The target is a HAD family phosphatase from Archaea.

Target sequence: MIKAIIFDMDGVISDTERIYGEISEAYLKEHGIIMSARETSLRYAGLTFPLMFADLFAKHNISYSPEDATREVMKRSLKAFETDVQPMPGALALIDALSRKNFKLGVASGAKLYLIDMILSRLDLKNKFHTLTSSEEVARGKPYPYIFLLTAQRLGVQPEECVVIEDGLHGMIGAKKAGMKVVALDTHGDLEQTHTDLYTDLIVQSLEELNAEAISRL

Starting minibinder sequence: MGYYEVEFFLDPDDPDDPRIYLRVFLRDDDGSDKPITVDMDDYFEENPDDDEDDLIFDAIKELRRL

A model of the two together, with the target as the first chain:
Amino acid sequence: MIKAIIFDMDGVISDTERIYGEISEAYLKEHGIIMSARETSLRYAGLTFPLMFADLFAKHNISYSPEDATREVMKRSLKAFETDVQPMPGALALIDALSRKNFKLGVASGAKLYLIDMILSRLDLKNKFHTLTSSEEVARGKPYPYIFLLTAQRLGVQPEECVVIEDGLHGMIGAKKAGMKVVALDTHGDLEQTHTDLYTDLIVQSLEELNAEAISRL
Amino acid sequence: MGYYEVEFFLDPDDPDDPRIYLRVFLRDDDGSDKPITVDMDDYFEENPDDDEDDLIFDAIKELRRL
């Protein structure tokens, strides 16, 4: 019986991936690189900003530091989060509905804890969650299961009683390794369907497609 | 013009406690690739102070040697 829902934050609760994308696109343009946020997301899937900037700057013969580029993009993004962050479509309604049905709710995010706290406070969602867990609290982040197992432990539930809502393959793998059910949020229709059989139990394109009954039947 | 792609997957041959693998591709313009596959558990056993960025960087470096 499902008793708990564990949410990823970026791209699931908050539209922070949009903001990272817009800031990085504008930053690349300042350096003469014209590449949309969607193109970078597709071409650099799985790479961190320092590795993406290193590759792009090398290809464009730019001697600028990838580390300095990353620091500047993160600085601009953090400022943008203070004023521009929005909930993902359906996030507020779903979280409210699950809270009213007495599900235990947790967040498991690769973001640092202070950022999780800041974003959820800005969205007026912090009080809906019984626990907030950051990758900085575990030895290895996603795709290792440790963040999900720690979250379940803090919620006082077994892994088999958990549903994880994720938008990234590494998080879906981590949740499956933890023995949990997985709802994949495929906002852009980009997820490989062949991975569904191994790592996901349900795919939606928006949280608006979910309700407490659908989740409880997983 | 090539790009690096990173993916994670579970060992399909171990259903009970599958190991986690990292695969890195260099995607060429003509669609060719030569992936490097790393057993993440083995990597971090040998490199306990490394993080995921170190792993990806090492995989990219090895891919370039091929």

All structures and effects on binding described here are computed by a model, not measured.

The first variant, Y4F+V6A, is predicted to be neutral. Both positions lie in the binder's first strand. Y4 rests against target L47 and D55, while F4 keeps only D55. V6 makes a backbone hydrogen bond with target A45 and packs against G46 and L47, whereas A6 here just grazes L47. Binder Y3 gains a contact with target K59, which may offset these losses. The starting design is kept.

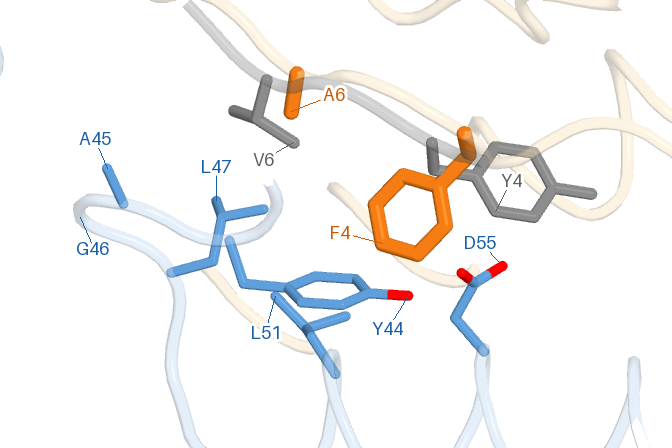
Y4F+V6A near target A45, G46, L47 and D55, with old side chains in gray, new ones in orange and target residues in blue. Only one of the repeated predictions is pictured each time, with dashes for its possible hydrogen bonds; some don't hold up in repeat predictions, and the text doesn't count them.

With M1E+E52Q, the modelled interface improves. At the binder's N-terminus, M1 hardly reaches target R43, but E1 lies against target K59, where a negative side chain plausibly suits the positive lysine. In the second helix, Q52 removes a charge and remains peripheral, brushing target P143 as well as K142. Either substitution could be responsible, and both are carried forward.

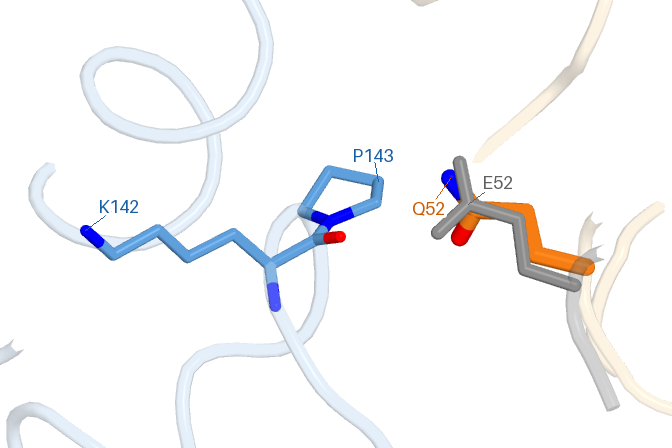
E52Q beside target K142 and P143.

I20W+D53Y is predicted to bind much more weakly than the best design so far. Binder I20, in the second strand, fits against target P143, Y144 and K177, and binder D53, in the second helix, hydrogen-bonds to target T48. The variant cannot be placed reliably, so its new contacts are unknown. Large aromatic rings may crowd these sites, and tyrosine may forfeit the hydrogen bond. Neither substitution is kept.

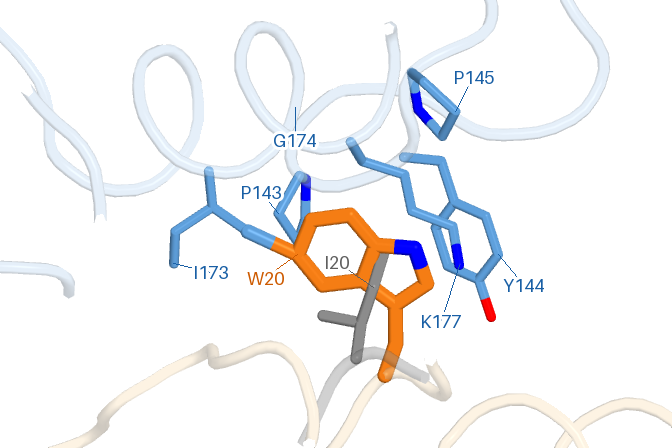
I20W among target P143, Y144, P145, I173 and K177.

F57L+L66M ranks about the same as the best design so far and is not adopted. In the binder's second helix, leucine at 57 meets target L51 as phenylalanine does, suggesting that this hydrophobic contact does not need a ring. At the binder's C-terminus, neither L66 nor M66 has a lasting contact with the target.

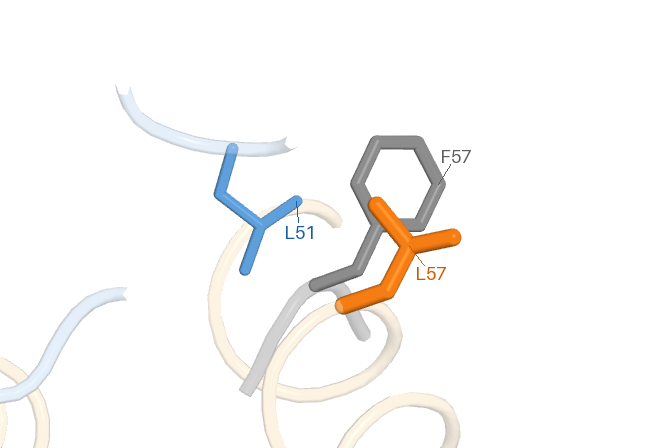
F57L next to target L51.

For P48Y+I60S, the predicted effect is strongly negative, and the pair is discarded. The backbone of binder P48, in the loop between the helices, hydrogen-bonds to target R140, while I60 in the second helix only skims target L47. The model finds no dependable binding arrangement for the variant. Replacing proline may loosen the loop that presents that backbone, and serine may weaken the hydrophobic face of the helix.

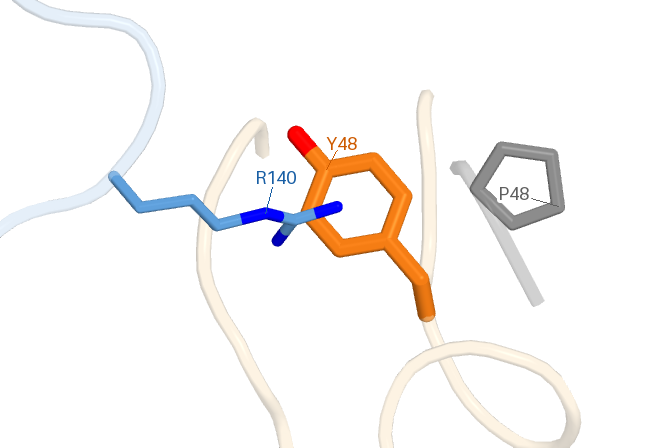
P48Y near target R140, with the variant laid onto the earlier design's pose.

P48Y+Q52D ranks far worse and is also dropped. Binder Q52 has only glancing contacts with target K142 and P143, and the variant's placement is too uncertain to say what D52 or Y48 does. Two large setbacks now share P48Y, which casts suspicion on the change to the loop facing target R140. This remains an inference, since both variants carry a second substitution.

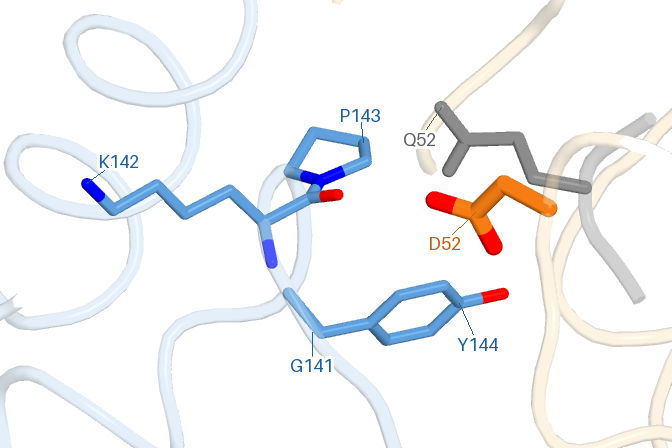
Q52D beside target G141, K142, P143 and Y144.

V6A+P18E leaves the modelled interface about as good as before. In the best design so far, binder V6 contacts target G46 and L47 but no longer shows the backbone hydrogen bond to A45. A6 restores that bond and gives up L47. In the binder loop after the first strand, E18 keeps the backbone hydrogen bond to target K177 and adds a salt bridge to it. However, binder D17 loses its own bridge to that lysine, so one acid seems simply to replace another. Elsewhere, binder E7 and I20 gain packing on target L169 and I173, respectively, and binder D41 loses a backbone hydrogen bond to target Y144. The pair is not retained.

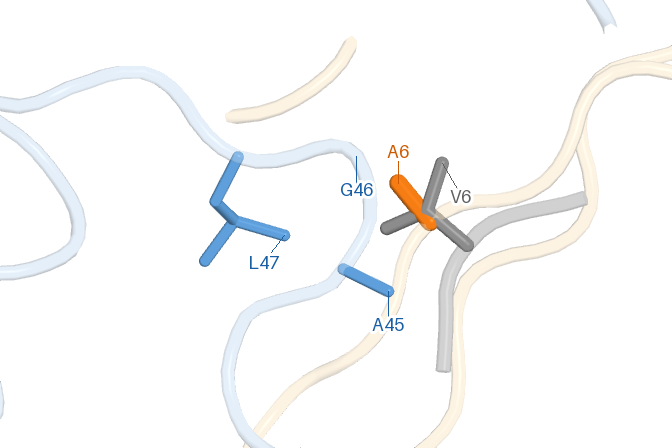
V6A alongside target A45, G46 and L47.

The modelled interface deteriorates with F9L+I60V, which is set aside. Position 9 in the binder's first strand makes only faint contact with target I173 and Y199 as either residue, and shortening I60 to valine shifts a light touch from target L47 to L51. These direct contacts explain little. The clearer losses are elsewhere: binder Y3 leaves target Y44, and binder D53 loses its hydrogen bond to target T48. The smaller side chains may alter how the binder packs or sits.

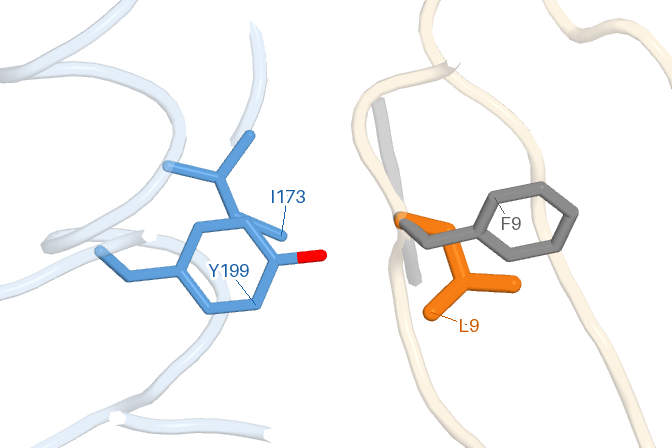
F9L near target I173 and Y199.

V6A+F8P is predicted to bind more tightly. A6 again trades packing on target L47 for the backbone hydrogen bond with A45. Further along the first strand, F8 contacts target P143 and H170, while P8 reaches L169 and I173 too. Binder E7 also gains target L169, and binder I56 picks up target L47. Because the earlier variants containing V6A are neutral, proline probably matters, alone or together with alanine. Its compact ring may settle into this largely hydrophobic patch better than phenylalanine. Both substitutions join the best design so far.

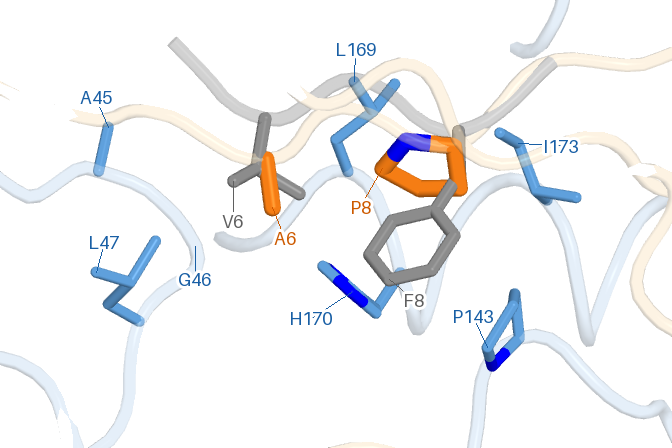
V6A+F8P with target A45, G46, P143, L169, H170 and I173.

G2S+Y21F+N47H+I60M is predicted to be beneficial. The clearest local change is in the second helix, where M60 packs against target L47 and L51, a hydrophobic pair that a long, flexible side chain may reach more easily than isoleucine. Binder S2 preserves the backbone hydrogen bond to target K59. Position 21, in the second strand, has no steady partner on the target either way, and H47 in the interhelical loop drops a marginal contact with target R140.

Elsewhere, binder Y4 gains packing on target L47 and binder D29 forms a salt bridge with target R43, while binder Y3 loses target K59 and binder R64 loses its bridge to target D55. No single substitution can be credited, and all four are carried forward.

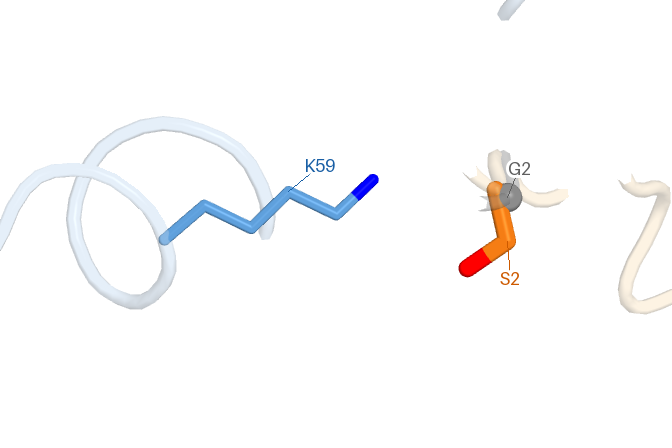
G2S beside target K59.

Y3L+E7Y+F44D+I56N is predicted to be strongly deleterious and is rejected. All four original residues engage the target. In the first strand, Y3 lies against target M35, R43 and Y44 and hydrogen-bonds to R43, and E7 contacts target L169 and hydrogen-bonds to H195. F44 in the first helix rests on target R140 and Y144, and I56 in the second covers target L47 and L51. The variant has no trustworthy pose to inspect. Disturbed hydrogen bonds and polar groups at hydrophobic contacts are both plausible causes.

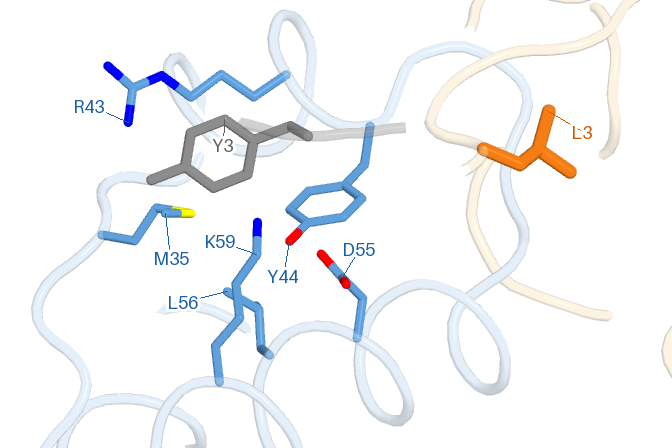
Y3L near target M35, R43 and Y44, with the variant superimposed on the earlier design's pose.

With F9I+D17Q, the modelled interface deteriorates sharply, so neither is kept. Binder F9 only brushes target I173 and Y199, but the loop residue D17 forms a salt bridge with target K177 that uncharged glutamine cannot reproduce. That loss is a tempting explanation, although the model cannot position this variant with confidence. Both variants that replace F9 rank worse, so its ring might also matter, perhaps by supporting the binder's fold.

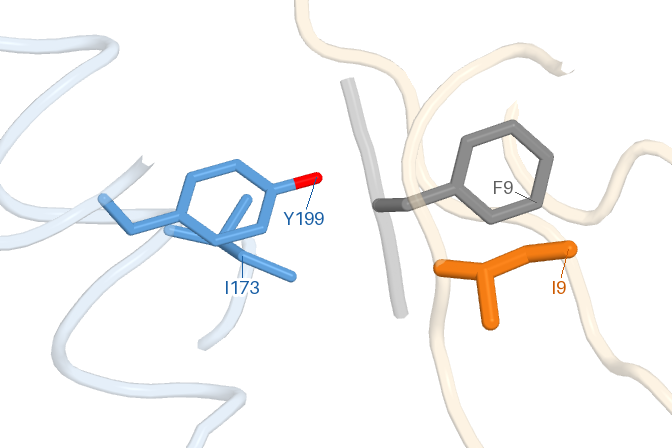
F9I next to target I173 and Y199.

E1I+I20F+D51H+I56L ranks worse and is not adopted. F20 keeps the contacts of I20 with target P143, Y144 and K177 and adds P145 and I173, a reminder that more contacts need not mean a better prediction. L56 meets the same target leucines as I56. Binder position 1 now lacks a steady contact as either residue, and H51 loses a faint loop contact with target R140. Binder E7 also comes off target L169. Together with the I20W variant, this hints that aromatic bulk at 20 is unfavorable, though neither variant isolates it.

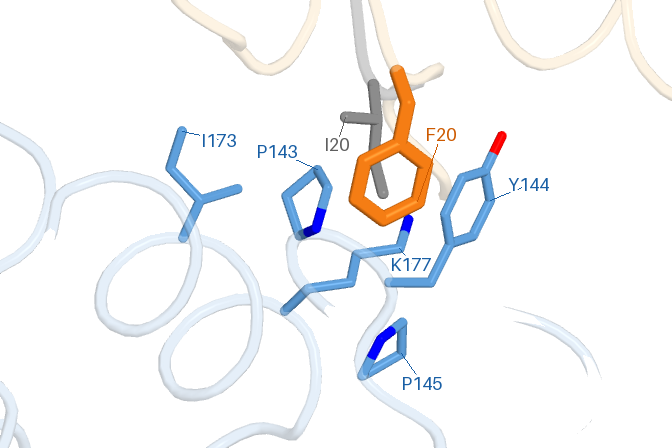
I20F among target P143, Y144, P145, I173 and K177.

D29L+D41E+F44A+M60F is predicted to bind far more weakly and is discarded. L29, in a binder loop, loses the salt bridge to target R43. In the first helix, E41 exchanges the hydrogen bonding of D41 to target Y144 for a salt bridge with target K177, and A44 still touches target R140 and Y144, but with a much smaller side chain. F60 retains target L47 and loses L51, while binder A6 loses its packing on target G46. Any of these losses could contribute, and the new salt bridge apparently does not compensate.

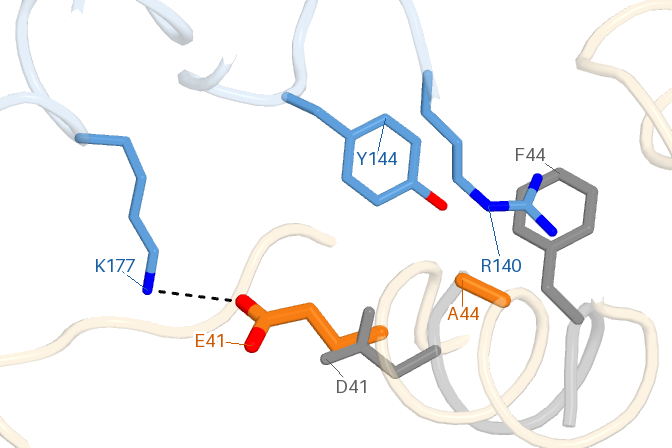
D41E+F44A near target R140, Y144 and K177.

The predicted effect of Y4F+R19N is negligible. In the first strand, F4 keeps the packing of Y4 against target L47 and D55, again suggesting that the hydroxyl is dispensable. Binder loop position 19 has no stable target contact before or after. Binder R64 regains its salt bridge with target D55 but also approaches the positive target K59, effects that may cancel. The best design so far stays unchanged.

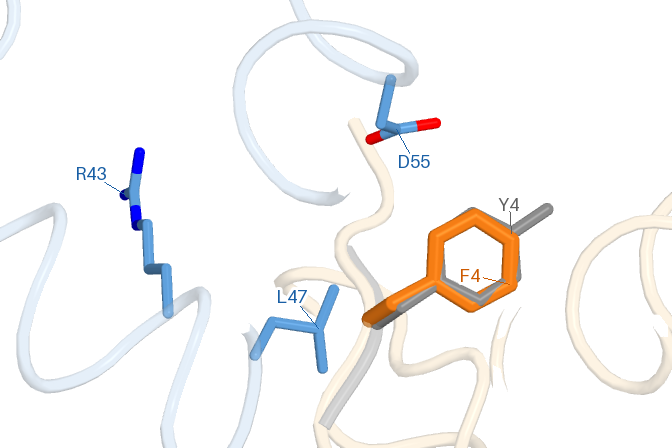
Y4F beside target R43, L47 and D55.

The best design overall carries M1E+G2S+V6A+F8P+Y21F+N47H+E52Q+I60M. It ranks far better than the starting design, and its interface is predicted with confidence.

Final sequence: ESYYEAEPFLDPDDPDDPRIFLRVFLRDDDGSDKPITVDMDDYFEEHPDDDQDDLIFDAMKELRRL

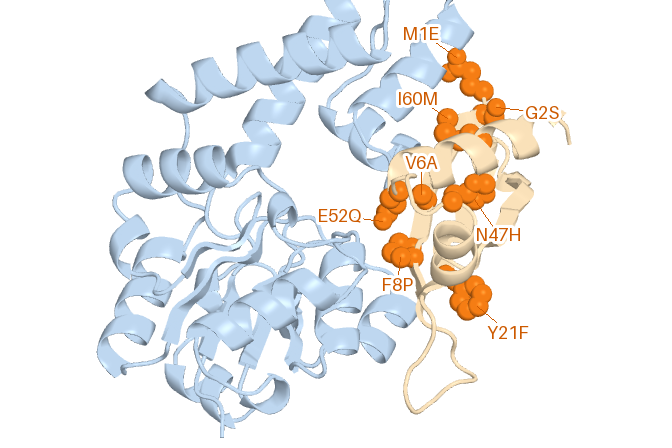
The whole final complex, with the target in pale blue, the binder in pale orange and side chains that differ from the start as orange spheres.

The predictions favor a binder whose first strand lies close along the target. They favor alanine at 6, with its backbone bonded to target A45, in combination with proline at 8 against target P143, L169, H170 and I173. Around these, binder Y3 and E7 supply both packing and hydrogen bonds, to target R43 and H195 respectively, and position 4 accepts tyrosine or phenylalanine. Target L47 and L51 are best met by hydrophobic side chains on the second helix: isoleucine at 56, phenylalanine or leucine at 57, and methionine at 60.

Around target Y144, the favored design uses hydrophobic I20, M40 and F44 together with a hydrogen-bonding D41. Binder acids at 17 and 29 pair with target K177 and R43, and the loop backbone at P48 and D50 holds target R140. The changes to avoid, all inferred from combined substitutions, are aromatic bulk at 20, tyrosine at 48 or 53, loss of the rings at 3, 9 or 44, removal of the acids at 7, 17 or 29, and polar residues at 56 or 60.